The target is the arsenical resistance operon repressor from Bacillota.

Target sequence: MCGKINFRRREMDNKYINISKKLKVLSDPKRLEIVDMLSCEELCACEILEKFDISQPTLSSDMKKLEDANIIKSRKEGKNVFYIVNKENLDELYNLLGKIFESSLDCICKK

Starting minibinder sequence: PSWDDFSDAEKERIAAEIVELTKDEMEADGNYDEESAQAAKDYIRDGYASDYYMSIWMKKEGL

Structure prediction before any mutation:
Amino acid sequence: MCGKINFRRREMDNKYINISKKLKVLSDPKRLEIVDMLSCEELCACEILEKFDISQPTLSSDMKKLEDANIIKSRKEGKNVFYIVNKENLDELYNLLGKIFESSLDCICKK
Amino acid sequence: PSWDDFSDAEKERIAAEIVELTKDEMEADGNYDEESAQAAKDYIRDGYASDYYMSIWMKKEGL
């Protein structure tokens, strides 16, 4: 069935690219746990470092990757950095993945 | 000196030097590759955790 549909370059290609970028960043167990912690409350870098036995540059790398993928947001307050989840973007990712996994008449092959 | 006192070009150079100085720490955490090093460099360049990183760099420079 799918092999009979001519796939074309469309605006929808950007949707899958954006989903894939977020999934790639989330594919690390440590980064997943960081996001889980941030889902409960805003945390500073020191609080995250206390949880994990990692160095500051490792945390810097992880947080930059998460922020660049719009999974988290940061704010600087003097010398401190505070983090929160990007709830809107995570809810959107969840819903889009749900649509892809769900069997329905709207699947990419049936259009 | 404060991190904000450096030019953008100096920030780029110093951030790259700091990533090299901290490579062993990242490798010990099991989290070092070119993508992770670049992410750390970008974070340093943007001024995050500047007191920590400046202390490392200044020690290397003998300041």
């Amino acid at each position: 069935m799918c092999g009979k549909i001519n796939f074309r370059r469309r605006e929808m290609d950007n949707k899958y690219i954006n989903i894939s970028k977020k999934l790639k960043v989330l594919s690390d167990p440590k980064r997943l746990e960081i996001v889980d912690m941030l889902s409960c409350e805003e945390l500073c870098a020191c609080e995250i470092l206390e949880k994990f036995d990692i160095s500051q540059p490792t945390l810097s790398s992880d947080m930059k990757k998460l922020e660049d993928a719009n999974i988290i947001k940061s704010r600087k307050e003097g010398k401190n950095v505070f983090y929160i989840v990007n709830k809107e973007n995570l809810d959107e990712l969840y819903n889009l993945l749900g649509k892809i996994f769900e069997s329905s008449l709207d699947c990419i092959c049936k259009k | 000196p404060s991190w904000d006192d450096f030019s953008d070009a100096e920030k780029e150079r110093i951030a790259a030097e700091i990533v090299e100085l901290t490579k062993d720490e990242m490798e010990a955490d099991g989290n070092y590759d070119e993508e992770s090093a670049q992410a750390a460099k970008d974070y340093i360049r943007d001024g995050y955790a500047s007191d920590y990183y400046m202390s490392i760099w200044m020690k290397k420079e003998g300041l």

All structures and binding outcomes here are computed predictions, and none has been checked by experiment.

The first mutant carries S36Y in helix 2 of the binder, where serine hydrogen-bonds to target K65 and, through its backbone, to target S61. Compared with the incumbent (the best design so far, here the starting one), the swap produces looser predicted binding. The tyrosine keeps the backbone bond, lies against target S61, D62 and K65, and hydrogen-bonds to target K30, R31 and D62. These additions may not repay the lost K65 bond and the cost of fitting in a bulky ring.

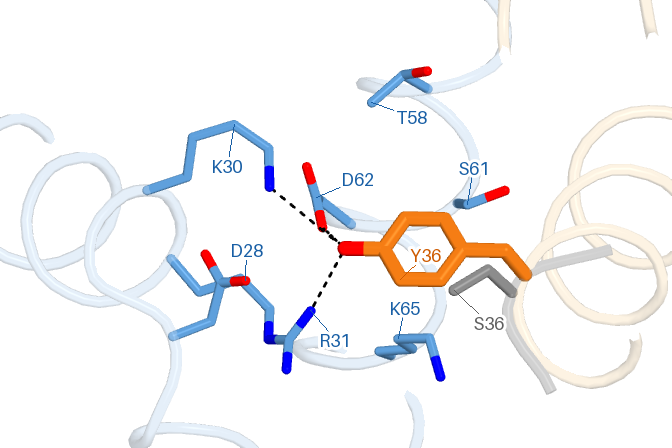
Binder swap S36Y, with the old side chain in gray, the new one in orange, and target residues including K30, R31, S61, D62 and K65 in blue. Throughout, dashed lines are the polar contacts of just the one model drawn; some don't hold up in repeat predictions, and the text doesn't count them.

The next mutant pairs N31L with S36K. Binder N31 rests on target T58, and binder S36 bonds to target S61 and K65. Introduced into the incumbent, the pair produces a large loss in predicted binding. The binder cannot be placed reliably, so there are no contacts to show which swap is responsible.

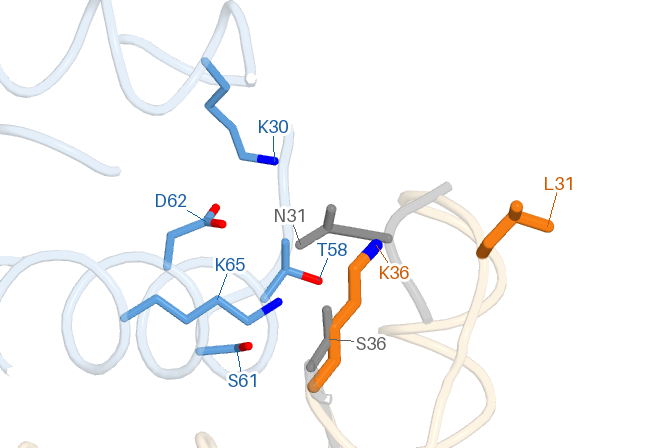
Binder swaps N31L and S36K near target K30, T58, S61, D62 and K65.

T22V changes a helix 1 threonine that touches target P57. What this swap does to modelled binding is improve it, and the mutant becomes the incumbent. Valine touches the same proline. It has a methyl where threonine has a hydroxyl, which probably suits the nonpolar ring better.

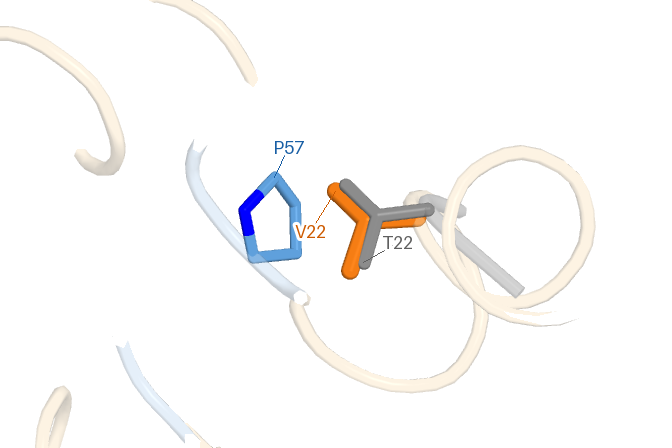
Binder swap T22V beside target P57.

D29Y replaces a helix 1 aspartate that sits against target I54 and T58 and hydrogen-bonds to target S55, its backbone, and T58. Compared with the incumbent, it produces much looser predicted binding. Tyrosine touches all three residues but makes none of the bonds, suggesting that this site needs a well-placed acceptor more than a large surface.

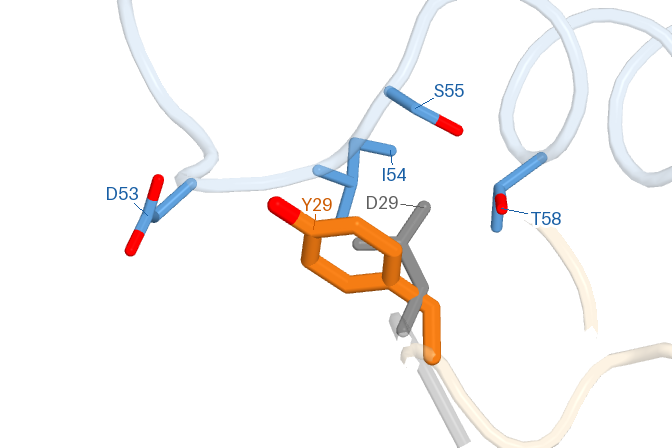
Binder swap D29Y with target D53, I54, S55 and T58.

M26L and D46N come together. Binder M26 contacts target P57, while binder D46 forms a salt bridge with target K64 and a backbone hydrogen bond to target K76. In the incumbent, they produce a large loss in computed binding. Leucine reaches target P57 and T58, and asparagine keeps only the backbone bond. Losing the salt bridge is a plausible cause, although neither swap is tested alone.

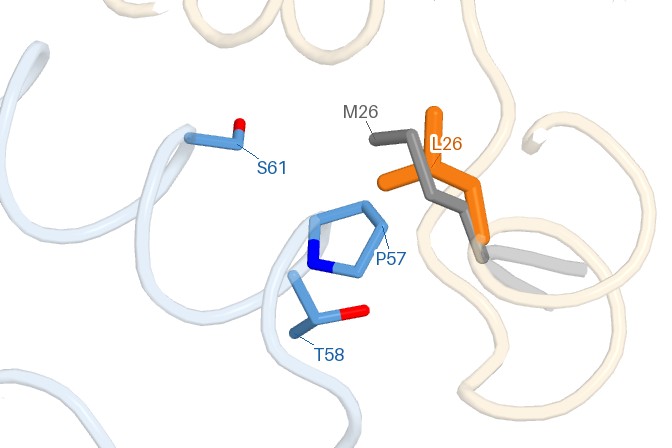
Binder swap M26L with target P57, T58 and S61.

E25F and N31L alter a helix 1 glutamate that grazes target S55, P57 and T58, and the loop asparagine on target T58. Their predicted effect on binding is to reduce it sharply. Phenylalanine settles against target P57 and leucine stays on T58, so the contacts do not explain the drop.

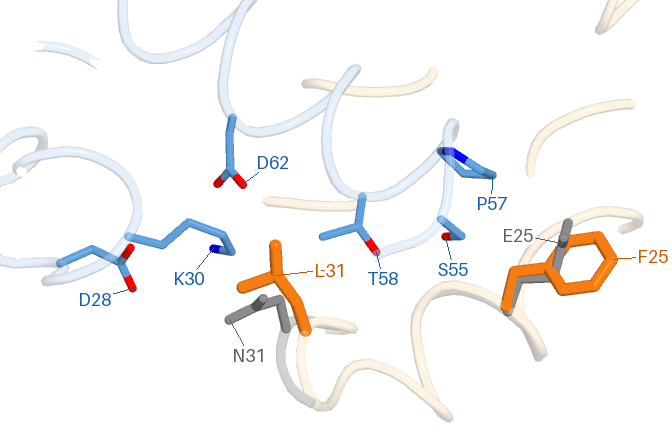
Binder swaps E25F and N31L among target residues including S55, P57 and T58.

D29E lengthens the aspartate bonded to target S55 and T58, and Y53Q replaces a helix 3 tyrosine that touches target Q56 and P57 and hydrogen-bonds to target S60. Against the incumbent, this mutant gives far looser predicted binding. No dependable model of the complex emerges. Disturbing two hydrogen-bonding positions at once may be too much, but their effects cannot be separated.

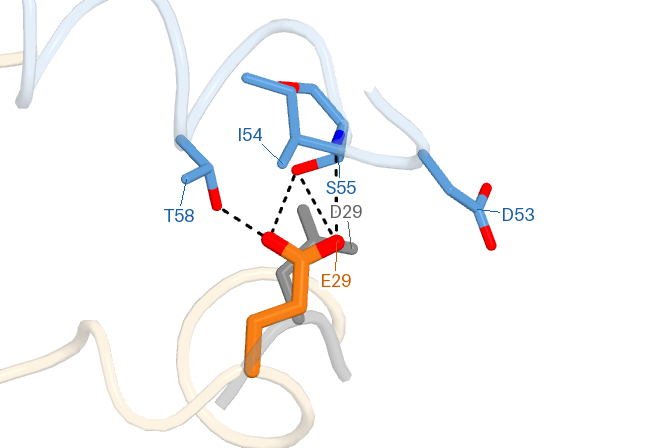
Binder swap D29E with target D53, I54, S55 and T58.

D24P comes with Y48K. Binder D24 has no consistent target contact, while binder Y48, in a loop, hydrogen-bonds to target S74 and leans on target K76 and V81. Introduced into the incumbent, the pair produces a gain in predicted binding, and both swaps are carried forward. Lysine keeps the S74 and V81 contacts and adds a salt bridge to target E67, whereas proline finds no steady partner. The new charge pair is the likelier reason, though an effect of proline on helix 1 cannot be excluded.

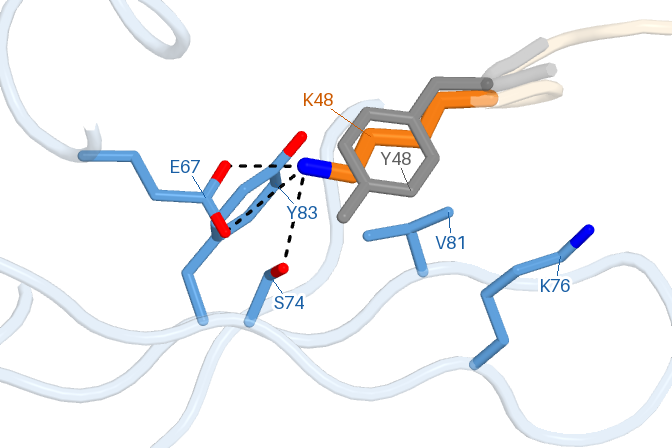
Binder swap Y48K with target E67, S74, K76, V81 and Y83.

E35Y and D42E both fall in helix 2. In the incumbent, binder E35 forms a salt bridge with target K24, and binder D42 touches target K64 near the like-charged target D68. What the swaps do to modelled binding is reduce it. Tyrosine trades the bridge for contact with target K65, while glutamate keeps the aspartate's neighbours. The mutant may be giving up an attraction without relieving a repulsion.

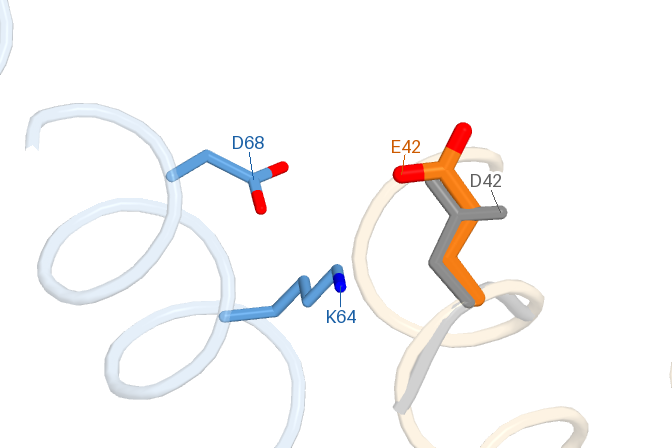
Binder swap D42E with target K64 and D68.

A39G and D42Y change an alanine nestled against target S61, K64 and K65, and the aspartate beside target K64. Compared with the incumbent, they produce much looser computed binding. Glycine only skims the target, and tyrosine stays on K64 without the repulsion from target D68. Losing alanine's methyl and its helix-favoring character could outweigh that relief, though the tyrosine may also contribute.

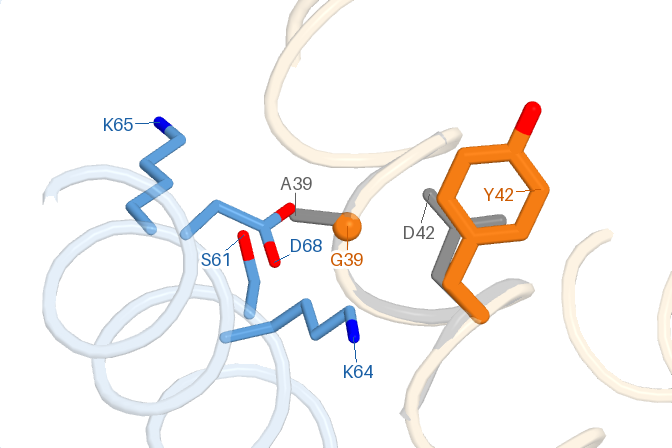
Binder swaps A39G and D42Y with target S61, K64, K65 and D68.

N31A and A49D are loop swaps, at an asparagine resting on target T58 and an alanine that just brushes target Q56. Added to the incumbent, they produce a gain in predicted binding, and both are kept. Binder A31 retains the T58 contact, and binder D49 hydrogen-bonds to Q56. A carboxylate is a good partner for glutamine's amide, which may explain the gain, but neither swap is isolated.

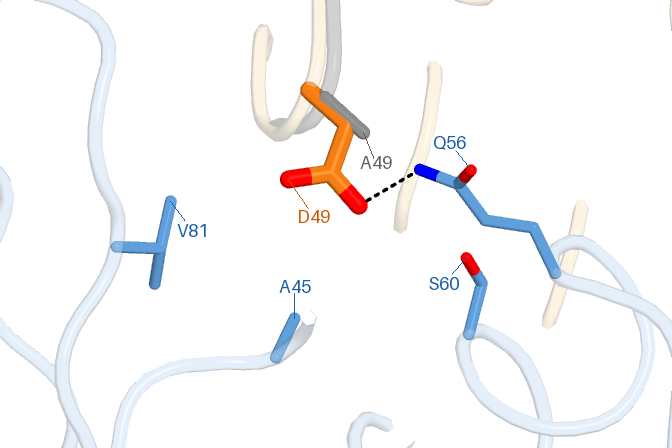
Binder swap A49D with target A45, Q56, S60 and V81.

V22Y and D29Q replace the valine on target P57 and the aspartate bonded to target S55 and T58. What this mutant does to predicted binding is essentially nothing, so the incumbent stays. Tyrosine contacts target S55 as well as P57, and glutamine reproduces the aspartate's hydrogen bonds. This suggests that bonding matters more than charge at binder position 29, although the swaps could be offsetting each other.

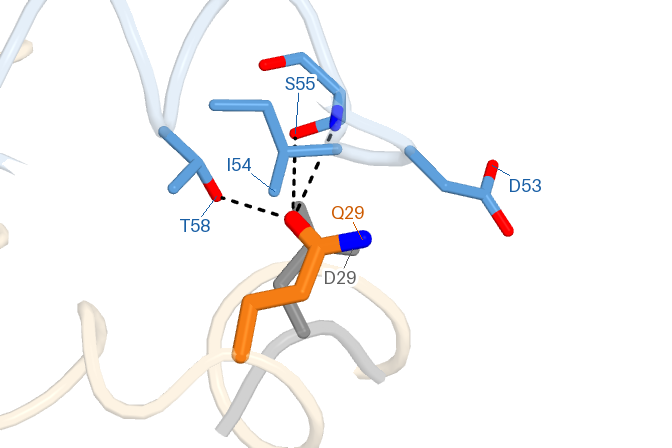
Binder swap D29Q with target D53, I54, S55 and T58.

D29L changes the same hydrogen-bonding aspartate, and Y52H changes a helix 3 tyrosine lying against target Q56. Relative to the incumbent, they produce far looser modelled binding. Histidine still meets Q56, while leucine touches target I54 and S55 with no hydrogen bonds. The parallel with D29Y points to those missing bonds, without clearing the histidine.

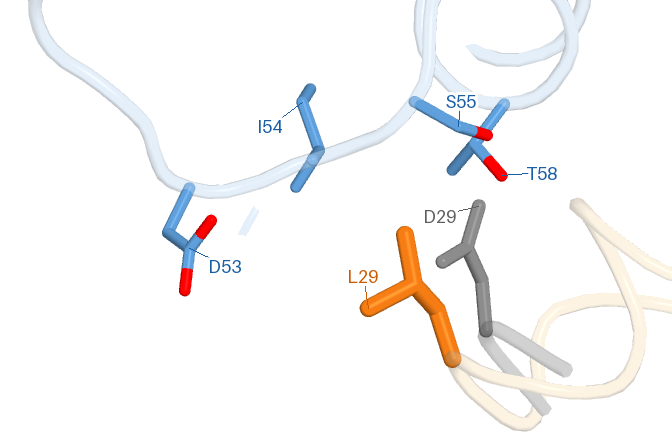
Binder swap D29L with target D53, I54, S55 and T58.

E25L and D51E alter a glutamate now touching target S55 and P57, and a helix 3 aspartate salt-bridged to target K79. Introduced into the incumbent, they produce no net change in predicted binding and are not kept. Leucine holds the P57 contact and the new glutamate preserves the bridge, so the important interactions probably survive.

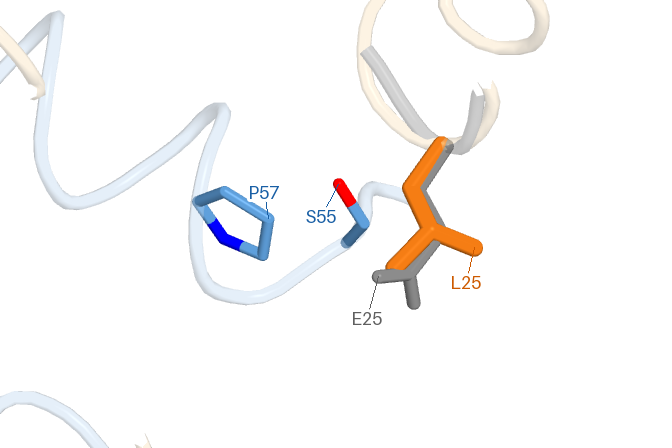
Binder swap E25L with target S55 and P57.

A39Y and Y43N change the alanine against target S61, K64 and K65, and a helix 2 tyrosine that touches target S60 and K64 and hydrogen-bonds to target Y83. Their effect on computed binding is to reduce it greatly. The binder's position becomes too uncertain to read contacts. Crowding at binder position 39, loss of the ring at 43, or both could be responsible.

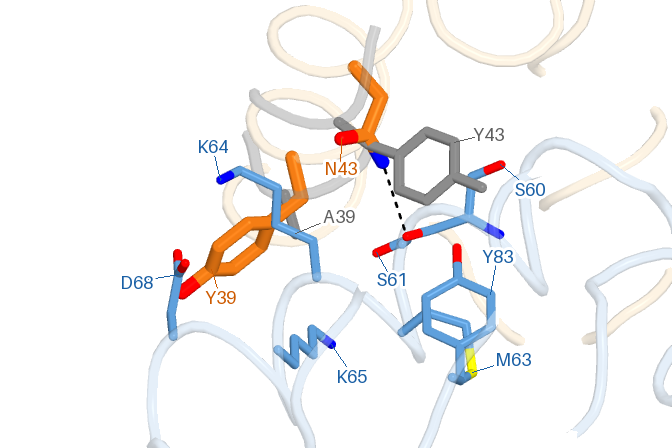
Binder swaps A39Y and Y43N among target residues including S60, S61, K64, K65 and Y83.

E25I and Y52I replace the glutamate on target S55 and P57 and the tyrosine on target Q56. Compared with the incumbent, they produce much looser predicted binding. The isoleucines hardly reach S55 and Q56, respectively, and binder Y53 loses contact with target P57. These shorter, branched side chains may be unable to span the gap.

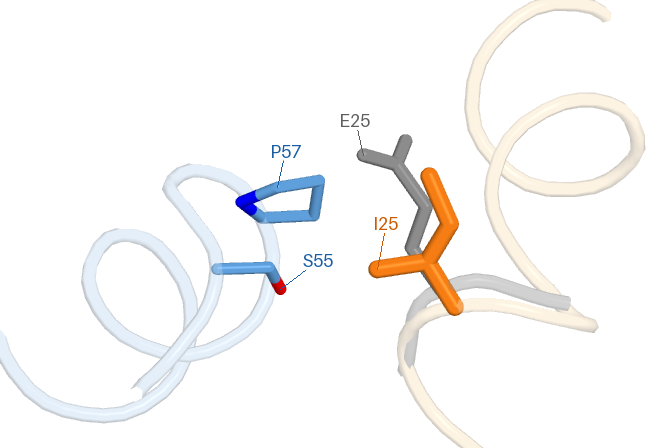
Binder swap E25I with target S55 and P57.

The best design overall carries T22V, D24P, N31A, Y48K and A49D. Its interface is modelled with confidence, and its predicted binding is far better than the starting design's.

Final sequence: PSWDDFSDAEKERIAAEIVELVKPEMEADGAYDEESAQAAKDYIRDGKDSDYYMSIWMKKEGL

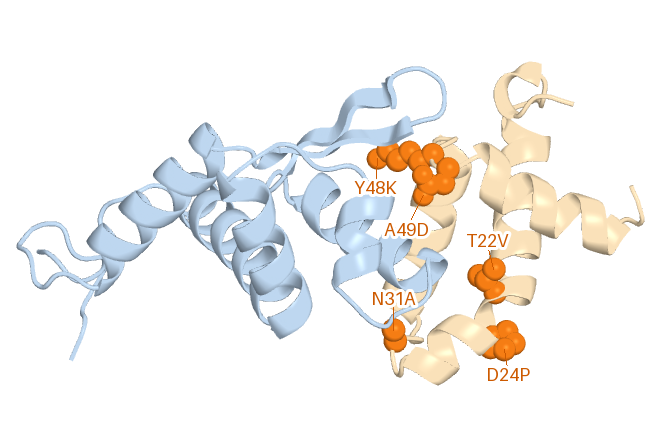
The whole final complex, with the target in pale blue, the binder in pale orange, and side chains that differ from the start as orange spheres.

Against this target, the predictions favor a hydrogen-bonding side chain at binder position 29, aspartate or apparently glutamine, facing target S55 and T58. Nearby, they favor nonpolar contact with target P57, as from binder V22 and M26. The best design also keeps small residues at binder 36 and 39, against target S61 and K65, and tyrosines at binder 43, 52 and 53, along the target helix running from Q56 to K64.

Around this core, the favored designs match polar partners: binder E35 with target K24, binder D46 with target K64, binder K48 with target E67, binder D49 with target Q56, and either acidic residue at binder 51 with target K79.

The predictions disfavor tyrosine or leucine at binder 29 and bulk at 36. On the weaker evidence of paired swaps, they also argue against leucine at binder 31, glycine or tyrosine at 39, removing the acids at 35 and 46, and replacing the tyrosines at 43, 52 and 53.